# Side-chain swaps in a minibinder against FIG007785

The target is FIG007785, an exported protein from Cardiobacterium hominis.

Target sequence, possibly a single domain: MRLGAPLPATTTELPPPLQSQTSSHTAVAKTLRIPAQNAARKLRYLACLLTLAALPARAAEYLWLYDGERPIHAEVVYSDEDRARGLMYRPWLAPYSGMLFISAPPQAVAFWMKNTLIPLEMRFYDARGERITRHLARPCSKPPCAHYPARGQTAYVLETRARYRLVAPPYPLQFLPALPQ

Starting binder sequence: MFLAPLAKGKRWVMLFIEKEEKTFSVIQQSRDDEGKPGDPNIREYTIDKLKNKGKSIIKKIFKELGLEEFYEEMVKKGLEKKVEKEIKKLEK

Computed backbone of the complex, before any changes:
């Protein structure tokens, strides 16, 4: 991670993507913080450590986003573990798919492509959804891997398949309506 | 340009016009019986290949995709006219 300014986080509220998804389920945002600590889940977690087998995966959360050019069906990651894994080891990403990394509070970040098998486009956004930085990033199977820094405090990073364009205007990130129930 | 989603039951249709590439896309998604959203299905059309179709092209596309019910809803909401206007702006 590139050392940004050592400024204390311009830590404000949680990034708004959950708010734009809460049109019919505003109370759900509070629930998303709680379920990780169930005692029954702790017991299953301990058992899985003994097997080394593939662990049961929790269902991925998705949002529809608009990056100014295309709608993106983005897998959303917030936890340290999920953000660190990112798109590692995935041999394919559909043309309108992506991953949205959320940092709360916003912070200086640099991404890398360790164990990432496909070229990606990384778009870095501030807390208002304005694009700070864009990188076209190359696969990296073995270190040393290049770092792709943001040029400011970053709340969201959107990774999609690399799209090679002569012009890439800095359109803001937009959150589209939630899927109907 | 993103055009508002249409919903019927567990099915969801979105329309998207990309101005730079001059494409029109129909995006479909549904929830399974457990409420989990499935993978989206996306059909993309190049607008230049559509320009001789006139006003009926959207009806034809929705019929080909089996989306007649969504086309009727789009007409009732006045969205068909908005989509046609945007497509015509991109024709040359």
């Amino acid at each position: 991670m590139r050392l940004g300014a050592p400024l204390p986080a311009t830590t404000t509220e949680l990034p708004p993507p959950l708010q734009s998804q809460t049109s019919s389920h505003t109370a759900v945002a509070k629930t998303l913080r709680i379920p990780a600590q169930n005692a029954a889940r702790k017991l299953r977690y301990l058992a899985c450590l003994l097997t080394l087998a593939a662990l049961p995966a929790r269902a991925a959360e998705y949002l529809w986003l608009y990056d100014g050019e295309r709608p993106i069906h983005a897998e959303v990651v917030y936890s340290d573990e999920d953000r660190a894994r990112g798109l590692m080891y995935r041999p394919w990403l559909a043309p309108y798919s992506g991953m949205l990394f959320i940092s709360a509070p916003p912070q200086a970040v640099a991404f890398w492509m360790k164990n990432t098998l496909i070229p990606l486009e990384m778009r870095f956004y501030d807390a208002r959804g304005e694009r700070i930085t864009r990188h076209l990033a190359r696969p990296c199977s073995k270190p040393p891997c290049a770092h792709y820094p943001a040029r400011g405090q970053t709340a969201y990073v959107l990774e999609t398949r690399a799209r090679y364009r002569l012009v890439a205007p800095p359109y803001p990130l937009q959150f589209l309506p939630a899927l109907p129930q | 340009m993103f055009l508002a989603p249409l919903a019927k039951g567990k099915r969801w249709v979105m329309l998207f016009i990309e101005k730079e590439e001059k494409t029109f896309s129909v995006i479909q998604q549904s929830r399974d019986d457990e409420g989990k959203p499935g993978d989206p299905n996306i059909r993309e059309y190049t607008i230049d290949k559509l320009k001789n179709k006139g006003k009926s092209i959207i009806k034809k596309i929705f019929k080909e995709l089996g989306l007649e019910e969504f086309y009727e809803e789009m007409v009732k909401k006045g969205l068909e006219k908005k989509v046609e206007k945007e497509i015509k702006k991109l024709e040359k």

Every structure and every effect on binding described here is a computational prediction, not a measurement.

## Trial 1: W12->I

W12, on the binder's second strand, rests against target W64, L179 and P180. What happens when isoleucine takes its place?

Prediction: The variant ranks far worse than the starting design, which remains the running best. No reliable bound arrangement emerges. Isoleucine branches right beside the backbone, and that shape may suit this spot poorly.

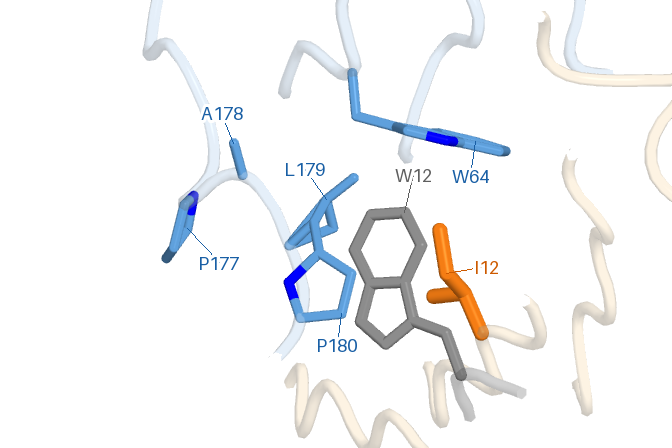
W12->I near target W64, L179 and P180, with the old side chain gray, the new one orange and target residues blue. Here and below, any dashes link polar atoms that lie close in one sampled model; the text follows the consensus of the predictions, so the two can differ.

## Trial 2: P40->L

Binder P40 lies in a loop and touches target W64 and H73. How does leucine compare?

Prediction: Predicted affinity decreases sharply, and the binder's placement becomes uncertain. Proline restricts the backbone, so it may hold the loop in a shape that the more flexible leucine cannot maintain.

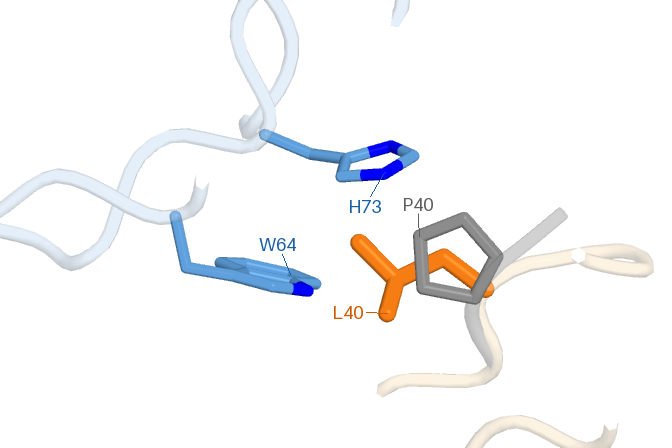
P40->L beside target W64 and H73, with the variant laid onto the earlier design's pose.

## Trial 3: E21->N

Binder loop residue E21 forms a salt bridge with target R165. What follows from a swap to neutral asparagine?

Prediction: The swap is predicted to be harmless, ranking about level with the running best, and is not kept. N21 has no lasting target partner. The binder shifts, its P5 reaching target P180 and its F16 leaving target R70. The salt bridge seems to contribute little.

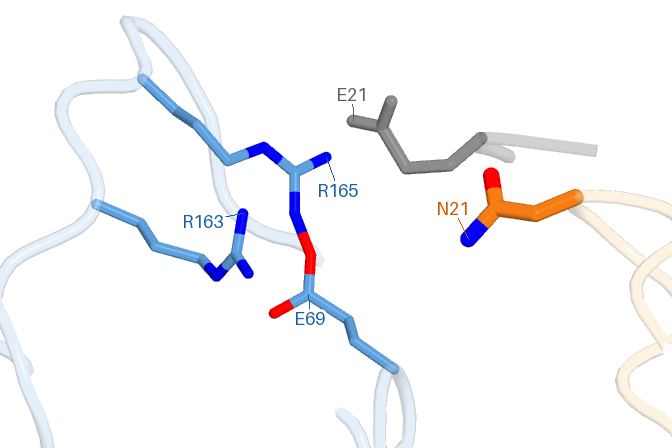
E21->N with target E69, R163 and R165.

## Trial 4: F2->R, F16->Y and E18->R

On the binder's first strand, F2 contacts target L176 and P177. On its second, F16 meets target Y66, E69, R70 and P71, while E18 grazes target E69 and R70. How do arginines at 2 and 18 fare with tyrosine at 16?

Prediction: Together they score far below the running best, with no convincing complex. Adding a charge or hydroxyl to nonpolar contacts could be costly, but no single swap can be blamed.

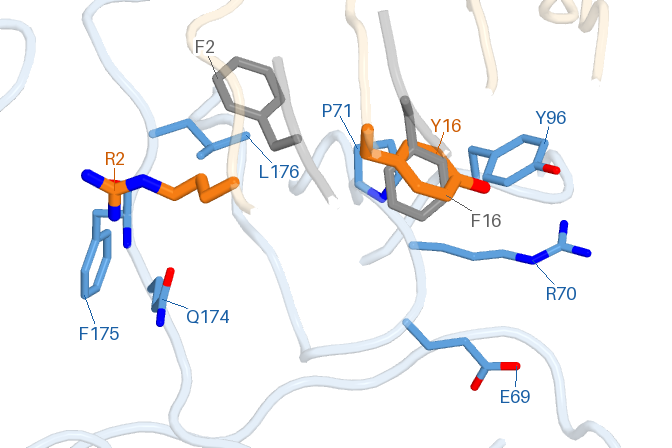
F2->R and F16->Y near target E69, R70, P71 and L176.

## Trial 5: W12->Y

What if binder W12, lying against target W64, L179 and P180, becomes a smaller aromatic, tyrosine?

Prediction: This variant ranks worse. Y12 keeps target L179 and P180 and hydrogen-bonds to the P180 backbone, but misses W64. Binder A7 also loses target P180. The new bond apparently does not make up for the altered packing.

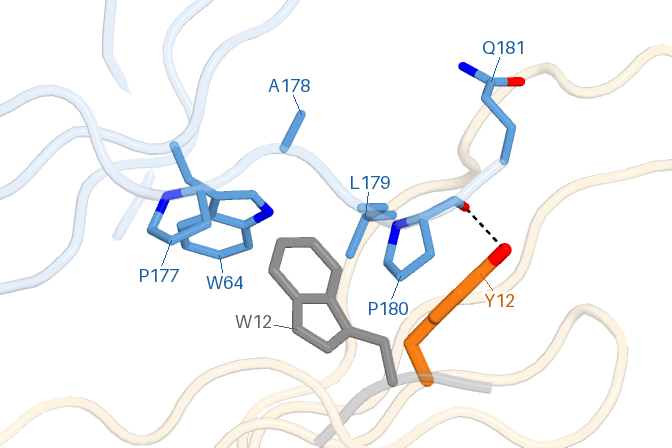
W12->Y among target W64, L179, P180 and Q181.

## Trial 6: E18->D, E21->D and K88->E

Binder E18 brushes target E69 and R70, binder E21 pairs with target R165, and K88, on the binder's third helix, makes no regular target contact. What comes of shortening both acids and reversing the charge at 88?

Prediction: Predicted affinity is about unchanged, and the running best stays. Both aspartates form salt bridges with target R70 and R163, while E88 stays unengaged. Binder S25 gains a hydrogen bond to target Y96, but binder P5 and I27 lose target P177 and P71, respectively. Gains and losses may cancel.

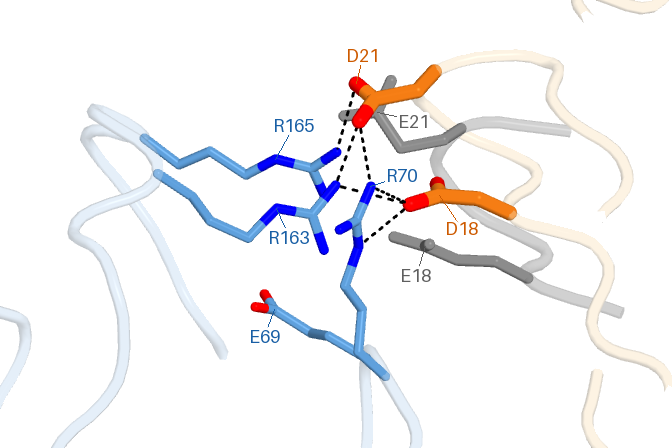
E18->D and E21->D with target E69, R70, R163 and R165.

## Trial 7: F16->W

Binder F16 sits against target Y66, E69, R70 and P71. What does the larger ring system of tryptophan do here?

Prediction: The swap is predicted to be very harmful, leaving no well-defined binding mode. The site may be too closely matched to phenylalanine to accept a second ring.

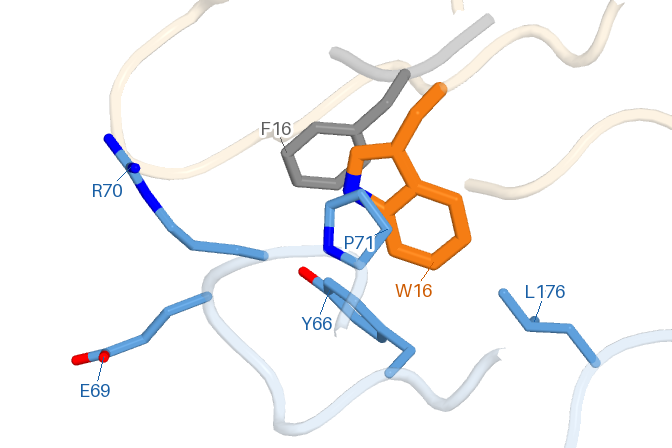
F16->W beside target Y66, E69, R70 and P71.

## Trial 8: E20->M

E20, in a binder loop, has no consistent partner on the target. Does a swap to methionine matter?

Prediction: The variant scores below the running best and cannot be placed reliably on the target. The contacts do not explain this result.

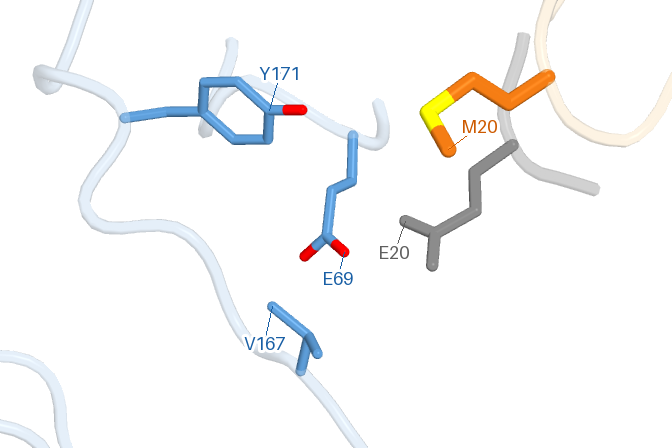
E20->M with target E69, V167 and Y171.

## Trial 9: F16->I

Isoleucine is nonpolar like phenylalanine, but smaller and branched. How does it do in place of binder F16, against target Y66, E69, R70 and P71?

Prediction: It ranks far worse, and the complex is poorly defined. Since tryptophan also fares badly, this position probably depends on the size and flatness of a phenyl ring.

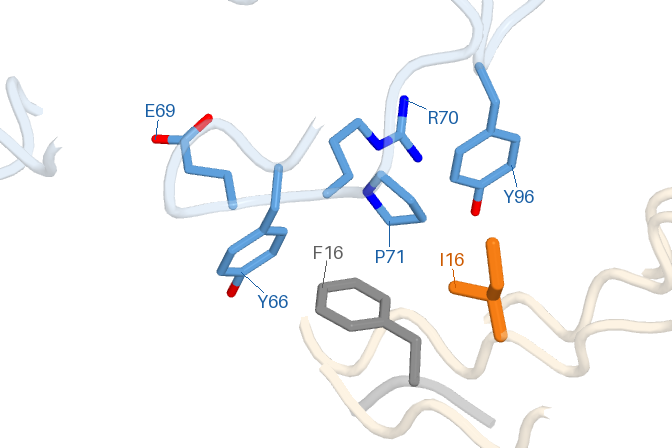
F16->I near target Y66, E69, R70 and P71.

## Trial 10: S25->I

S25, on the binder's third strand, only just reaches target Y96. What is the effect of isoleucine?

Prediction: Predicted affinity increases greatly, and this variant becomes the running best. I25 presses against target Y96, plausibly covering aromatic surface that the small, polar serine leaves exposed. Binder W12 gains target P177, binder F16 trades target R70 for L176, and binder E20 pairs with target R163. Binder P5 loses target P177, and binder Q29 its hydrogen bond to target H73.

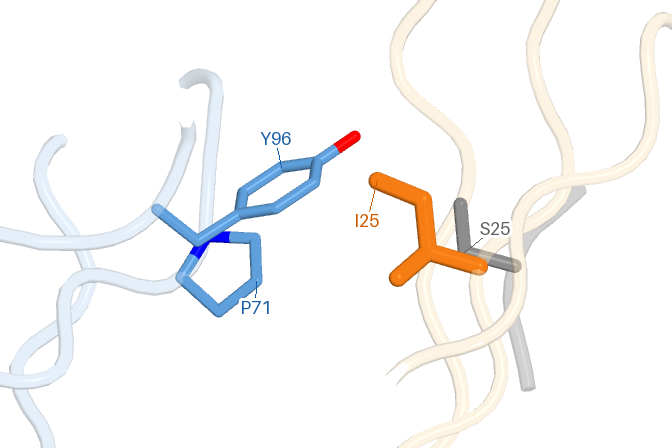
S25->I beside target P71 and Y96.

## Trial 11: I27->V, N41->I and R43->T

I27, on the binder's third strand, touches target W64 and P71. N41 and R43, on its fourth, have no stable target contacts. How do valine, isoleucine and threonine perform in these places?

Prediction: The combination ranks better and becomes the running best. The binder shifts, with V27 still on target W64 and P71, I41 against target R33, and T43 hydrogen-bonded to target T31. Binder M14 gains target L176, while binder E20 loses both its salt bridge to target R163 and its closeness to the like-charged target E69. Fuller engagement of the fourth strand may explain the gain, though no swap is tested alone.

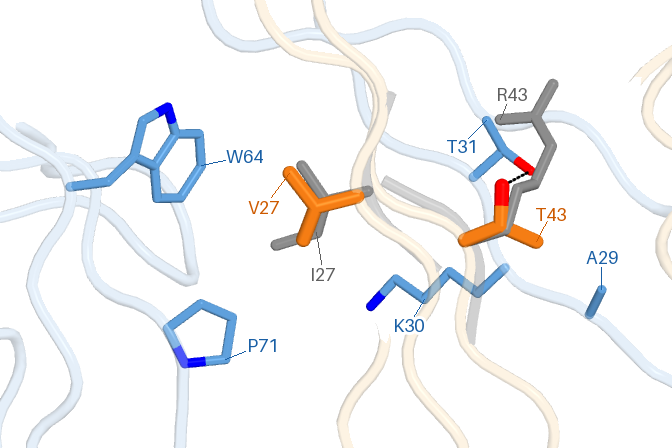
I27->V and R43->T with target T31, W64 and P71, the old binder laid onto the new pose.

## Trial 12: F2->T

Binder F2 now spans target Y66, L176 and P177. Where does threonine, a residue common in strands, leave the design?

Prediction: It scores below the running best. T2 retains only target Y66, probably lacking the reach to cover the whole patch. New contacts from binder A7 to target P180 and binder E18 to target R165 do not appear to compensate.

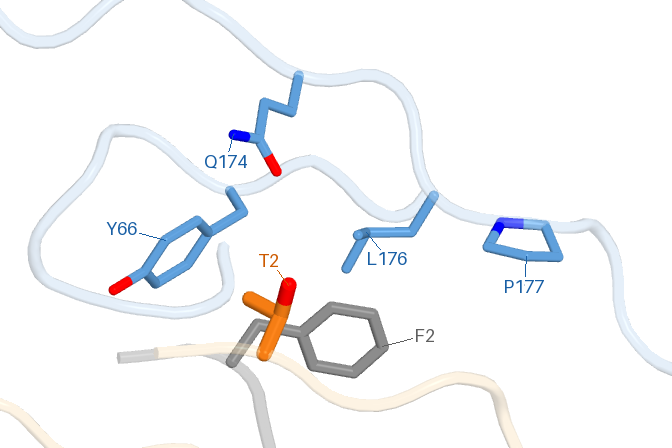
F2->T near target Y66, L176 and P177.

## Trial 13: E18->Y, I41->E and E44->M

Binder E18 lies against the like-charged target E69, and binder I41 against target R33. Binder E44, on the fourth strand, touches and hydrogen-bonds to target Y96, and shares a backbone hydrogen bond with target K30. What happens with tyrosine, glutamate and methionine, respectively?

Prediction: The set is predicted to be strongly harmful, and no dependable complex results. Methionine cannot match glutamate's side-chain hydrogen bonding, and position 41 loses nonpolar bulk. Either could loosen the fourth strand, but the three effects cannot be separated.

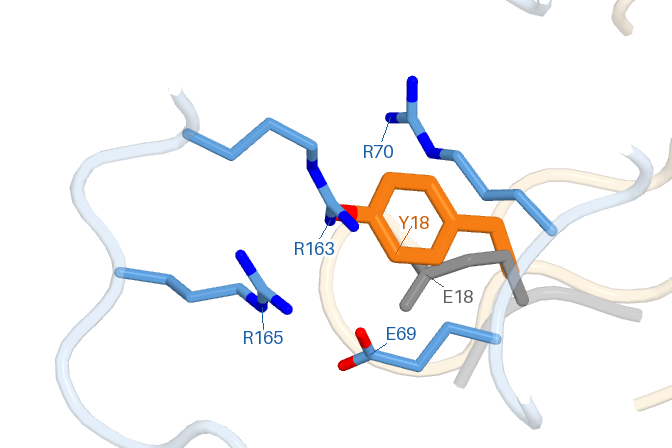
E18->Y with target E69, R70, R163 and R165, the variant laid onto the earlier design's pose.

## Trial 14: Q29->L

Q29, on the binder's third strand, hydrogen-bonds to target W64 and touches target L179. How does nonpolar leucine compare between these hydrophobic neighbours?

Prediction: Predicted affinity decreases. L29 touches both but cannot form the hydrogen bond. Binder W12 loses target W64, binder P40 loses target H73, and binder E20 approaches the like-charged target E69. Glutamine's directional bond may help align the surrounding contacts.

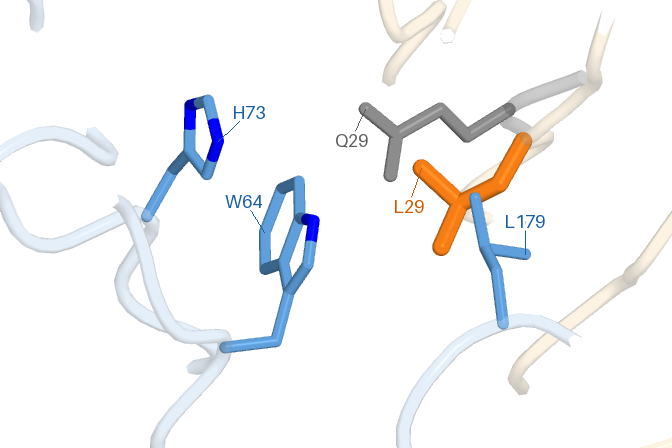
Q29->L among target W64, H73 and L179.

## Trial 15: W12->L

In the running best, binder W12 contacts target W64, L179 and P180. What does leucine do in its place?

Prediction: The swap is predicted to be helpful and is carried forward. L12 touches only target L179. Binder K10 gains target Q181, binder E20 regains target R163 while nearing E69, and binder E21 loses a salt bridge to target R70. Leucine branches farther from the backbone than isoleucine and may let its neighbours settle better. However, isoleucine and tyrosine are tested on the starting design, so context may also matter.

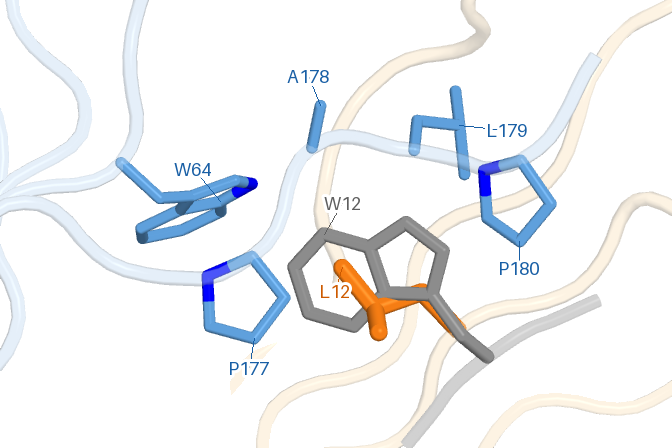
W12->L beside target W64, L179 and P180.

## Trial 16: F2->I, Q29->F and P37->D

Binder F2 covers target Y66, L176 and P177. Binder Q29 hydrogen-bonds to target W64 and, like binder loop residue P37, touches target L179. What results from isoleucine at 2, phenylalanine at 29 and aspartate at 37?

Prediction: The variant ranks far worse than the running best. I2 keeps only target Y66, F29 meets target W64 and L179 without the hydrogen bond, and D37 puts a charge against target L179. Binder M14 moves from target W64 to P177, which binder P5 loses. Binder E18 meets target E69, and binder E20 loses target R163. The losses at 2 and 29 echo trials 12 and 14 and may contribute, but each swap's share is unknown.

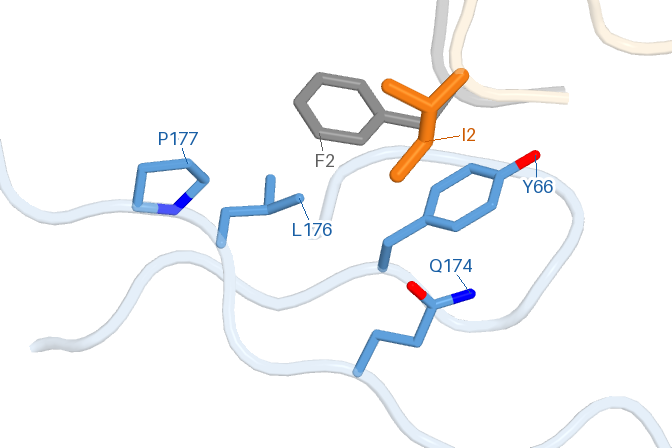
F2->I near target Y66, L176 and P177.

## What this target wants from a binder

The best design overall comes from trial 15 and carries W12->L, S25->I, I27->V, N41->I and R43->T. It ranks far better than the start, with a confidently predicted interface.

Final sequence: MFLAPLAKGKRLVMLFIEKEEKTFIVVQQSRDDEGKPGDPIITEYTIDKLKNKGKSIIKKIFKELGLEEFYEEMVKKGLEKKVEKEIKKLEK

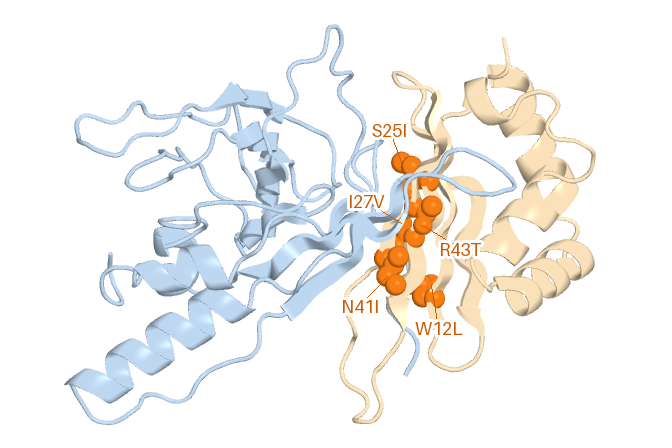
The whole final complex, with the target pale blue, the binder pale orange and side chains that differ from the start as orange spheres.

The predictions favor a largely nonpolar binder sheet over target W64, Y66, P71, Y96, L176, P177 and L179. On the binder, that means phenylalanine at 2 and 16, leucine at 12, and isoleucine at 25, the largest gain from a lone swap. M14 and V27 complete this surface.

Around it, the predictions favor binder Q29 for its hydrogen bond to target W64, and proline at binder position 40. In the final model, the backbones of binder P40, I42 and E44 pair with those of target I34, L32 and K30. Binder I41 and T43, favored only as part of a group, meet target R33 and T31.

The predictions argue against resizing binder F16, shrinking F2, putting leucine at 29 or 40, or placing methionine at 20. At 12 they disfavor isoleucine and tyrosine, at least in the starting design. Removing or rearranging the salt bridges around binder position 21 makes little difference to predicted affinity.